# Minibinder edits against a Rhabditida tafazzin family protein

An arginine near the start of a helix, with a tryptophan beside it, marks the site on this target, a tafazzin family protein from Rhabditida. The binder is a helical miniprotein of 63 residues. All structures here are models, and every effect comes from comparing predicted interfaces, with nothing measured.

Target sequence, possibly a single domain: MDKSYGFQFQWPFPKNPNALYRFASKATLIAVLSACKLIFSLNMNRISVINKNRLLSALENKSRPLITISNHRSNMDDPLIWCLFTWREFFSNISRFRYTLAAHNICFTKAWHSWFFSLGKCVPVVRGEGVYQKGVDFCIEKLAENQWIHIFPEGKVTPIPIRIKWGVARMIMESPNPPILLPIWIHQMADVWPQSKPYYPRVGKHVTVLIGCEVDMKEHMWRFRTGSERERRKALADFVQEKLFNLGAQIDQTKF

Starting binder: MEEFFKLFKNKEQAKEFLELMKRWAEKIAEIEENPDEMSDEEILKAVEKMFKEFIEFLEKLKN

Modelled complex:
């Protein structure tokens, strides 16, 4: 067991992914998206996206790391939000498809769960162990490779906006190339997949995904140069939170 | 590699599975390299075919 990370299973990502792993990951992503698209098919539910071009344009820029952030109102926010892609858009971006963080005690409870979620590019994190843990280190490594990370910075599923965690600030500060930050607001996904029993998708619901404006962190890092590392992380986290919650205020009646 | 062969009753099933996965890998690469040459409907049909072939293989494995 690697004691520096606080969980009892092996790290599920290979150091040097081979062609078999990459294929298995793509196959897993295709299977998961197919299942999710069924929830929004046959008039069961609808998903709409506002300003989709902003996300597609950010993904076309493969020379910059991308961090997308969103609120978190349903356990199924990821992967359901990715139903916003057409199949063509998904395949155009499948090799760079997002890594996302998931609590180790929910998604990584058995060895085969760990393998399955690794193939789906879900990165285990241990709640309560702060910003210095292997899952955040891994994301920083992927940002150095200009990959796409999707983060739910609130750190848990919540019905109302809450103070975001500082892991995203560490990722931005420690990325060798400051990333593009793209806020996303998920409106009413809890109507499709609520936190309460029974645990199955509802029908007749409409989810709206609002894409915000790109924030080029290279142009903003000067704001966060002074003070202790903790003070700088807090200031950057506050900046990220402001971008996310200002976006949510455009469509969501919840008090921010 | 030896753990892989434990999933199958014989080497012919294992070979059949590897050929299926090779066809999947080739189709995914084709779609990924040429996304503008296929409509969303054509891509969906390709995805459906891949799952259909996999399900048919699983039925053979069960028997």
């Amino acid at each position: 067991m690697d004691k520096s990370y606080g969980f009892q299973f092996q790290w599920p990502f290979p150091k040097n992914p081979n062609a078999l792993y990459r294929f298995a990951s793509k196959a897993t992503l295709i299977a998961v998206l197919s299942a999710c698209k069924l929830i929004f098919s046959l008039n069961m539910n609808r998903i709409s996206v506002i300003n989709k071009n902003r996300l597609l344009s950010a993904l076309e820029n493969k020379s910059r790391p991308l961090i997308t952030i969103s609120n978190h109102r349903s356990n199924m926010d990821d992967p359901l939000i990715w139903c916003l892609f057409t199949w063509r858009e998904f395949f155009s971006n499948i090799s760079r498809f997002r890594y996302t963080l998931a609590a180790h005690n929910i998604c990584f409870t058995k060895a085969w769960h760990s393998w399955f979620f690794s193939l789906g590019k879900c990165v285990p994190v241990v709640r309560g162990e702060g910003v210095y843990q292997k899952g955040v280190d891994f994301c920083i490594e992927k940002l150095a490779e200009n990959q796409w990370i999707h983060i739910f910075p609130e750190g848990k599923v919540t019905p109302i906006p809450i103070r975001i965690k500082w892991g995203v600030a560490r990722m931005i500060m420690e990325s060798p190339n400051p990333p593009i930050l793209l806020p996303i607001w998920i409106h009413q996904m809890a109507d499709v997949w609520p936190q309460s029993k029974p645990y199955y998708p509802r029908v007749g619901k409409h989810v709206t995904v609002l894409i915000g404006c790109e924030v080029d962190m290279k142009e903003h890092m000067w704001r966060f140069r002074t003070g202790s590392e903790r003070e700088r992380r807090k200031a950057l986290a506050d900046f990220v939170q402001e971008k996310l919650f200002n976006l949510g205020a455009q469509i969501d009646q919840t008090k921010f | 590699m030896e753990e892989f062969f434990k999933l199958f009753k014989n080497k012919e099933q294992a070979k059949e599975f590897l050929e299926l996965m090779k066809r999947w890998a080739e189709k995914i690469a084709e779609i990924e390299e040429n996304p503008d040459e296929m409509s969303d409907e054509e891509i969906l049909k390709a995805v459906e075919k891949m799952f259909k072939e996999f399900i048919e293989f699983l039925e053979k494995l069960k028997n």

The arginine is target R88, which shares a helix with W87 and F91. Another target helix supplies F23, K26, A27, I30, A31 and S34. The binder meets these with its second and third helices and the connecting loop. Each step edits the parent sequence, meaning the best design so far, and is compared with it.

## I to D at position 43

Binder I43, in the third helix, packs against target W87, R88 and F91. Changing it to D is predicted to be strongly deleterious, and the variant has no reliable placement on the target. Although aspartate could in principle pair with R88, it probably cannot repay the cost of burying a charge beside aromatic rings.

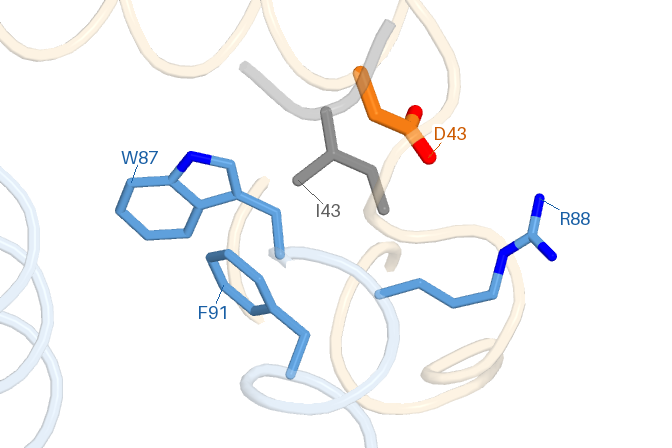
I to D at position 43, overlaid on the parent's pose, with the old side chain gray, the new one orange and target W87, R88 and F91 blue. Throughout, dashed lines are the polar contacts of just the one model drawn; the discussion ignores those that don't recur across predictions.

## W to N at position 24

In the binder's second helix, W24 lies against target F23 and A27. With N here, the design is predicted to bind worse, and its position becomes uncertain. A small polar amide likely leaves bare the nonpolar surface that the indole ring covers.

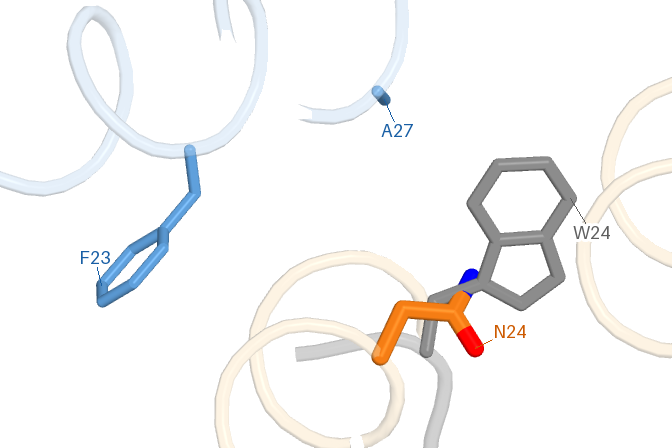
W to N at position 24, with target F23 and A27.

## D to I at position 40

Binder D40, early in the third helix, touches target T86 and hydrogen bonds to the backbone of R88. The isoleucine variant comes out far behind in the prediction, with no dependable docking. Backbone NH groups at the start of a helix need acceptors, and a hydrocarbon side chain offers none, which may explain the loss.

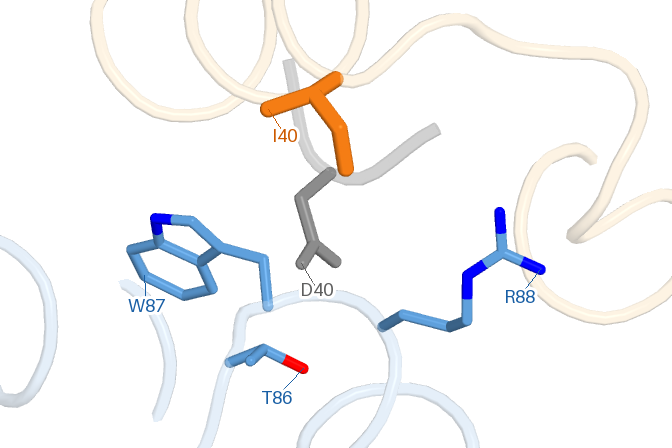
D to I at position 40, with target T86, W87 and R88.

## I to L at position 43

This step swaps binder I43, which rests on target W87, R88 and F91, for its isomer. Predicted binding is reduced, and the binding geometry is unresolved. Leucine is just as nonpolar but branches one carbon farther out, so shape seems to matter here as well as hydrophobicity.

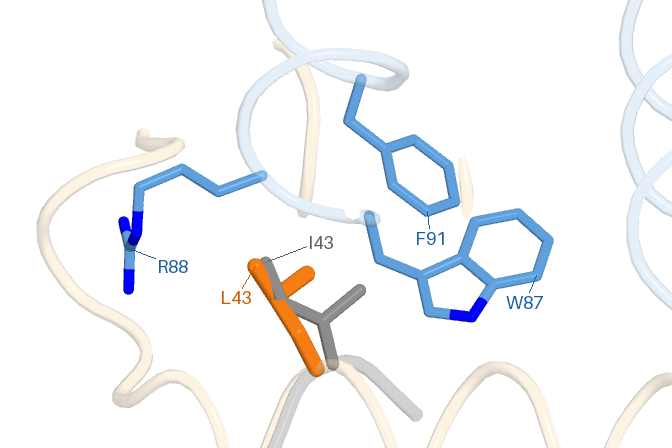
I to L at position 43, with target W87, R88 and F91.

## D to Y at position 40

Tyrosine replaces binder D40, the partner of target T86 and the R88 backbone. The edit is expected to reduce affinity sharply, and the model cannot settle on a complex. Tyrosine can hydrogen bond, but its neutral hydroxyl sits beyond a rigid ring and probably cannot stand in for the carboxylate.

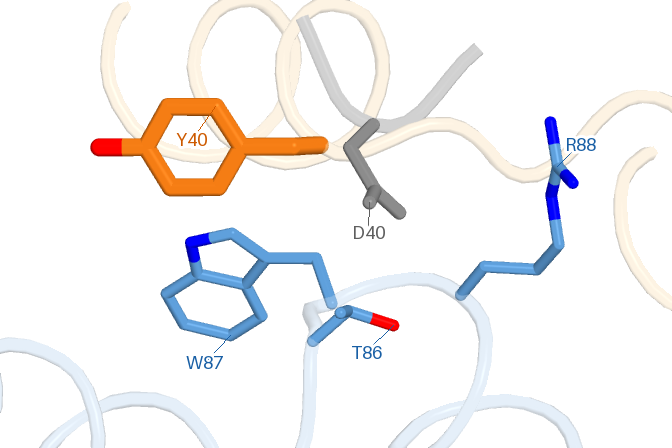
D to Y at position 40, overlaid on the parent's pose, with target T86, W87 and R88.

## D to P at position 40

Binder D40, which lies on target T86 and bonds to the R88 backbone, now becomes proline. The variant is predicted to bind far worse and lacks a trustworthy orientation. Proline is often tolerated early in a helix, so the missing side-chain acceptor is a likely cause, though backbone strain may contribute.

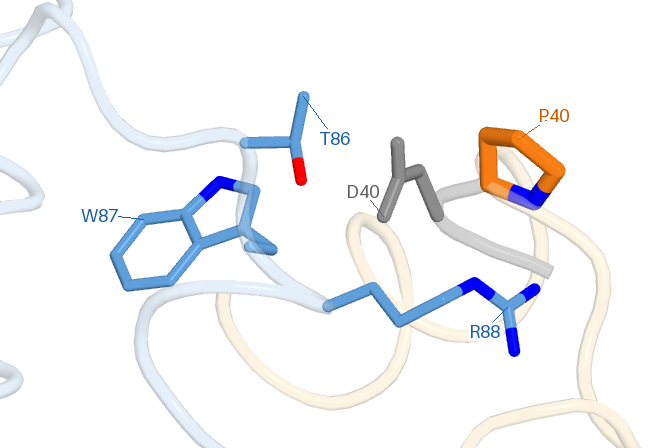
D to P at position 40, with target T86, W87 and R88.

## F to Y at position 51

Farther along the binder's third helix, F51 packs against target I30, A31 and S34. Adding a hydroxyl to make Y is predicted to be highly deleterious, leaving the interface ill defined. The hydroxyl may crowd this largely nonpolar patch or be buried without a partner.

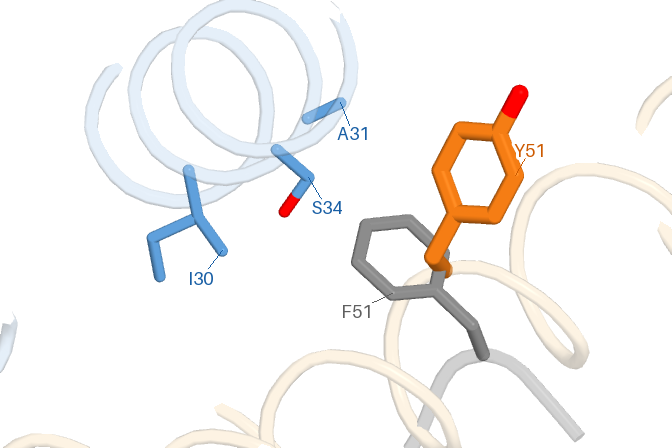
F to Y at position 51, with target I30, A31 and S34.

## P to D at position 35, S to H at position 39 and F to Y at position 51

Binder P35 makes a backbone hydrogen bond to target R88, loop residue S39 grazes R88, and F51 covers I30, A31 and S34. With D, H and Y in their places, the design comes out far behind in the prediction and has no credible placement. Y51 causes a large drop alone, so little can be learned about the other edits.

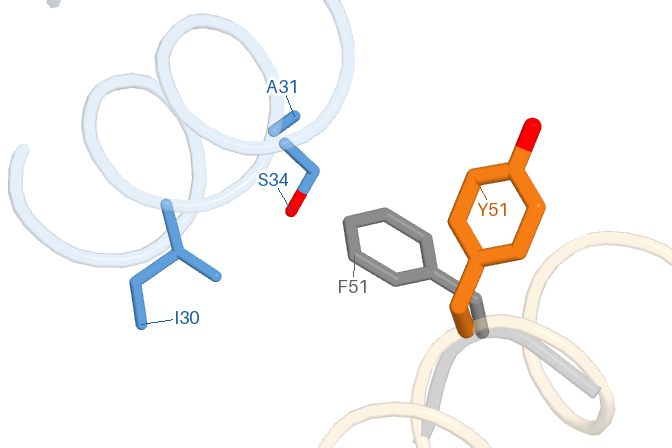
F to Y at position 51 in the combined variant, overlaid on the parent's pose, with target I30, A31 and S34.

## I to V at position 43

Valine shortens binder I43, which contacts target W87, R88 and F91, by one carbon. Predicted binding is greatly reduced, and the model is unsure where the binder sits. Since neither V nor L substitutes well, this spot appears to need both the reach and the branching of isoleucine.

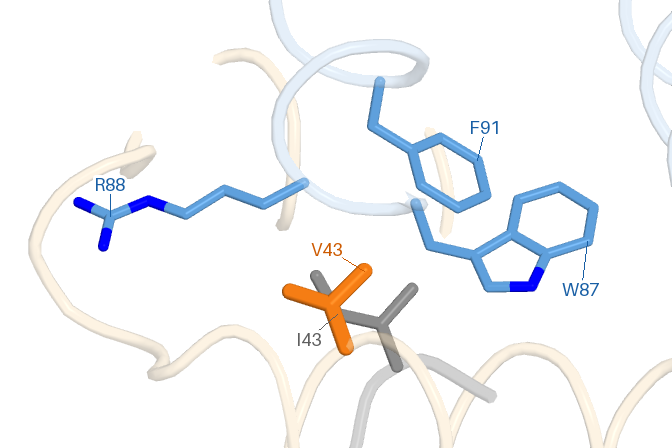
I to V at position 43, with target W87, R88 and F91.

## E to Y at position 32, P to A at position 35 and S to T at position 39

Binder E32, in the second helix, forms a salt bridge with target K26, packs on I94 and hydrogen bonds to S95. P35 bonds through its backbone to R88, which S39 only brushes. Changing them to Y, A and T is expected to reduce affinity greatly, and no clear arrangement emerges. Losing the charge at position 32 is a plausible cause, but this step cannot separate the edits.

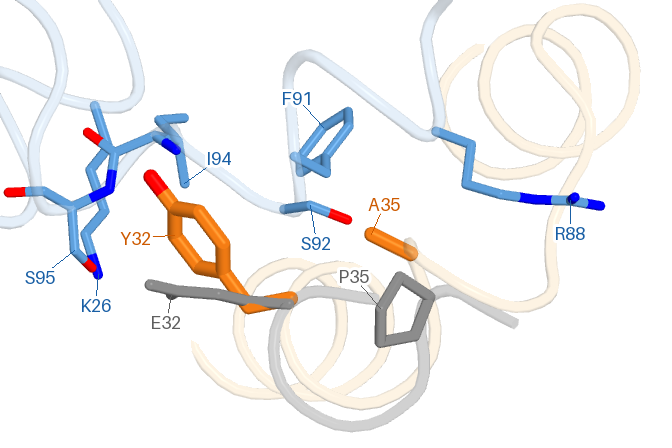
E to Y at position 32 and P to A at position 35, overlaid on the parent's pose, with target K26, R88, I94 and S95 among the residues drawn.

## E to A at position 32

Here binder E32 changes alone, from a side chain reaching target K26, I94 and S95 to a methyl group. The design is predicted to bind much worse, with its docking in doubt. Alanine suits helices, which points to the lost salt bridge, hydrogen bond and packing as the likely cause.

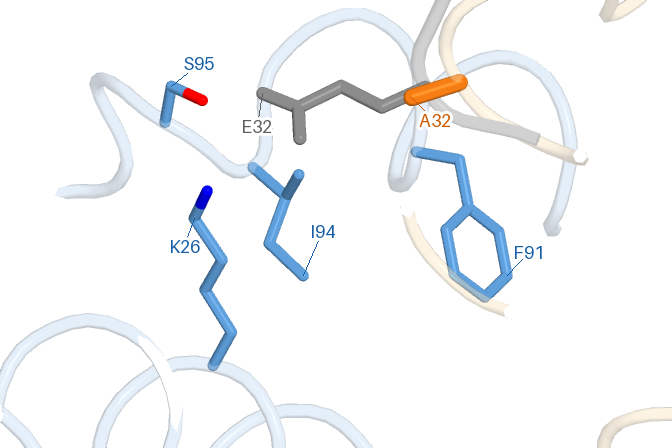
E to A at position 32, with target K26, F91, I94 and S95.

## P to F at position 35, I to H at position 43 and L to I at position 44

Binder P35 has its backbone bond to target R88, I43 sits against W87, R88 and F91, and L44 leans on W87. Together, F, H and I are predicted to be strongly deleterious, and the complex is poorly determined. H43 is a reasonable suspect given that position's sensitivity, although no edit is isolated.

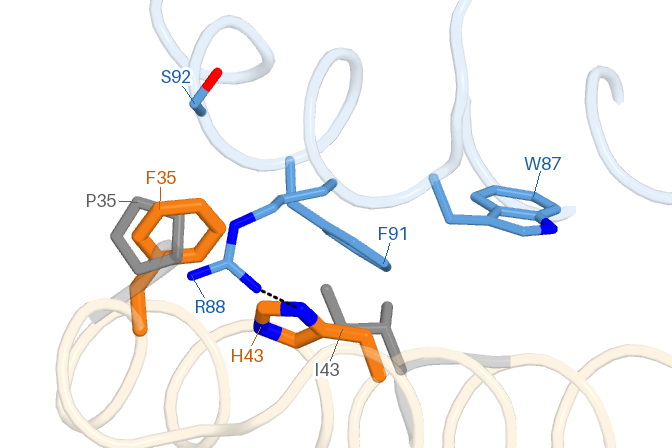
P to F at position 35 and I to H at position 43, with target W87, R88, F91 and S92.

## D to A at position 40

Alanine removes the carboxylate of binder D40, which meets target T86 and the R88 backbone. This variant comes out behind in the prediction, again without a secure placement. The drop is smaller than for I, Y or P, perhaps because alanine loses the hydrogen bond without adding bulk or rigidity.

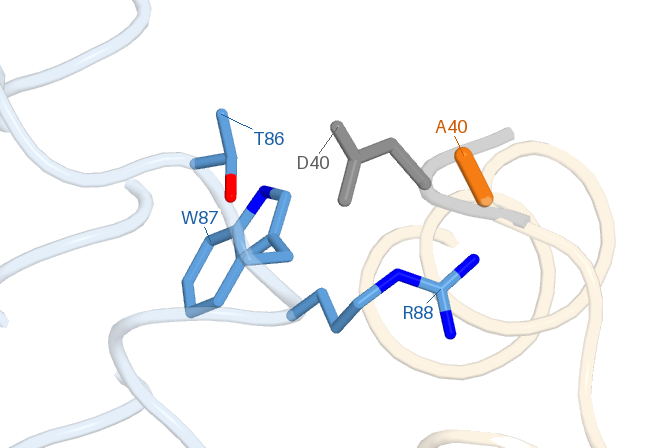
D to A at position 40, with target T86, W87 and R88.

## S to D at position 39

Binder S39, in the connecting loop, makes only glancing contact with target R88. Changing it to D is predicted to be neutral, so the parent sequence stays. D39 has no consistent target contact, suggesting that an acid gains little from merely being near the arginine.

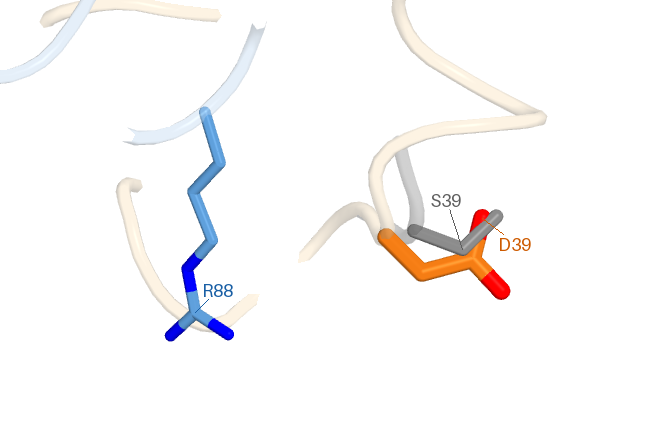
S to D at position 39, with target R88.

## D to E at position 40

Glutamate lengthens binder D40, which touches target T86 and bonds to the R88 backbone, by one methylene. Predicted binding is improved, and this variant becomes the parent sequence. E40 packs against T86 and W87 and hydrogen bonds to the backbones of both W87 and R88. The extra reach probably lets the carboxylate cap the target helix more fully, a role that I, Y, P and A cannot fill.

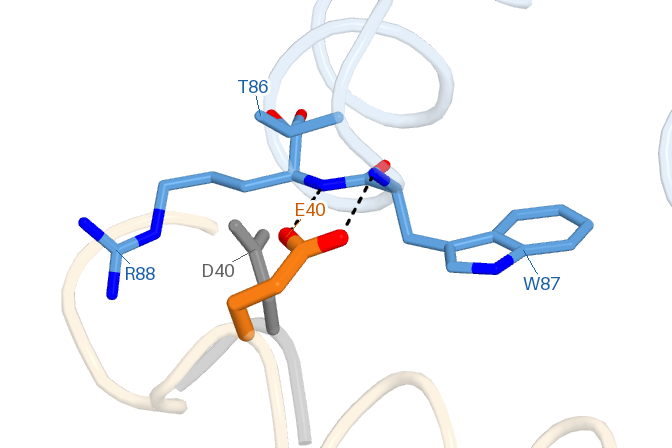
D to E at position 40, with target T86, W87 and R88.

## L to A at position 44

Binder L44, in the third helix, packs against target W87. Trimming it to A is predicted to be beneficial, and the edit joins E40 in the parent sequence. A44 hardly reaches W87, so the contacts do not explain the gain. Possibly the smaller side chain gives the tryptophan room to settle against neighboring binder residues.

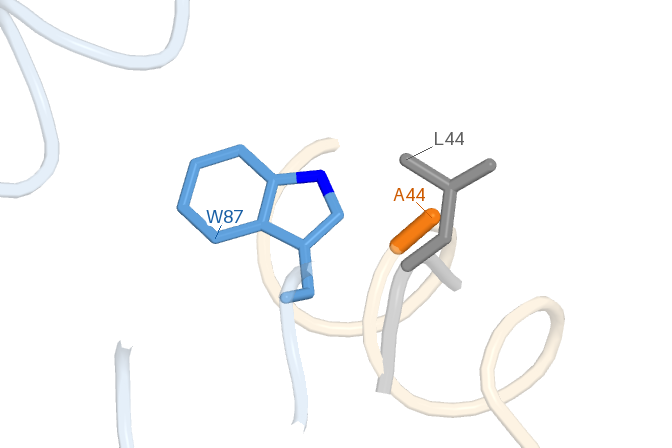
L to A at position 44, with target W87.

## P to V at position 35, E to K at position 37 and F to L at position 51

In the current parent sequence, P35 bonds through its backbone to target R88, E37 has no regular target contact, and F51 packs on I30 and A31. With V, K and L, the design comes out ahead in the prediction, and all three edits are carried forward.

V35 keeps the backbone bond and adds packing against target R88, F91 and S92. K37 stays clear of the target, and L51 now rests on S34. Elsewhere, binder I28 gains contact with target K26, and binder D36 gains a backbone hydrogen bond to R88. Replacing proline may let the end of the second helix fit more closely, but no single edit can be credited.

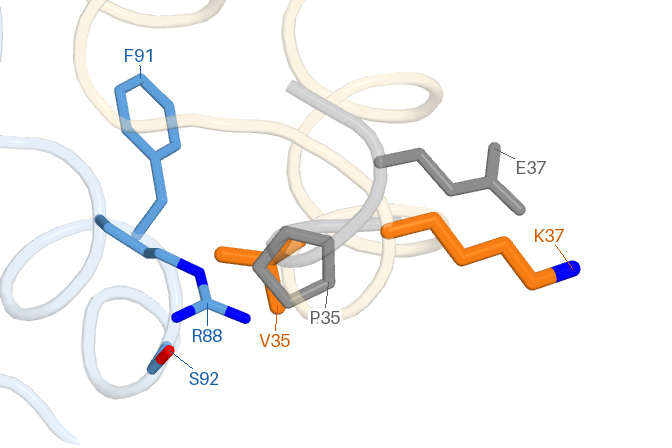
P to V at position 35 and E to K at position 37, with target R88, F91 and S92.

## E to P at position 2

Binder E2, at the start of the first helix, has no lasting contact with the target. With P here, predicted binding is unchanged, and the parent sequence is kept. P2 is also away from the interface, and a proline so near the terminus probably disturbs little.

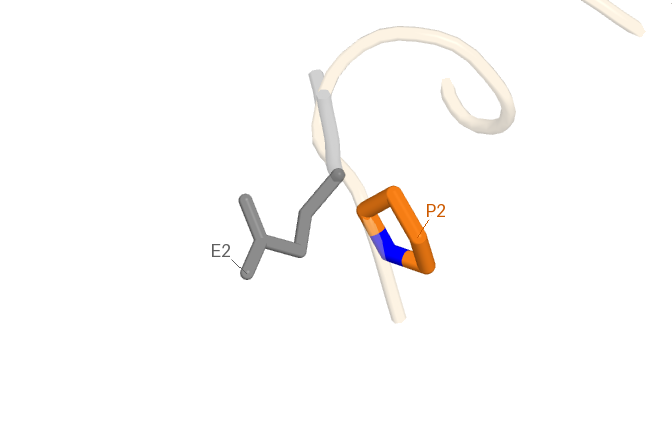
E to P at position 2, with no target residue near enough to be drawn.

## The final design

The best design overall carries V35, K37, E40, A44 and L51. It is predicted to bind far better than the starting binder, and its interface is modelled with confidence.

Final binder: MEEFFKLFKNKEQAKEFLELMKRWAEKIAEIEENVDKMSEEEIAKAVEKMLKEFIEFLEKLKN

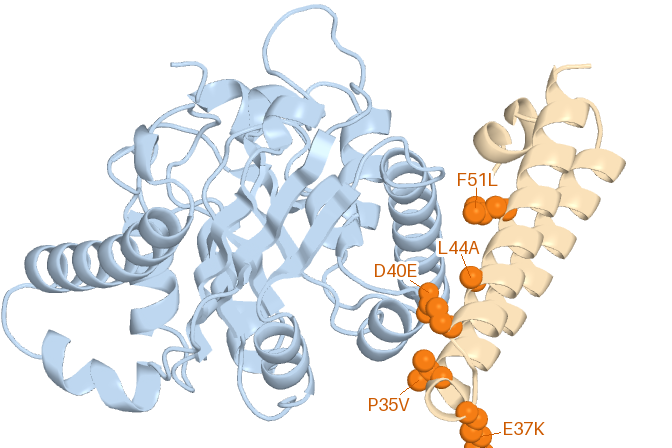
The final complex, with the target pale blue, the binder pale orange and side chains that differ from the start as orange spheres.

## What the target wants

The predictions favor a nonpolar face with carefully placed acids. Binder position 40 does best with glutamate, which reaches the backbone of target W87 and R88. Position 32 favors keeping its glutamate for target K26 and S95. Position 43 prefers isoleucine against target W87, R88 and F91, and position 24 favors tryptophan over asparagine against F23 and A27.

Binder M21, A25, I28, I31 and V47 complete the nonpolar face, though they are not varied here. Position 44 favors alanine over leucine. V35 and L51 are supported only as a group with K37, and the binder backbone at positions 35, 36 and 38 hydrogen bonds to target R88.

The predictions argue against removing the carboxylate at position 32 or 40, reshaping I43 even conservatively, placing a small polar residue at position 24, or putting tyrosine at position 51.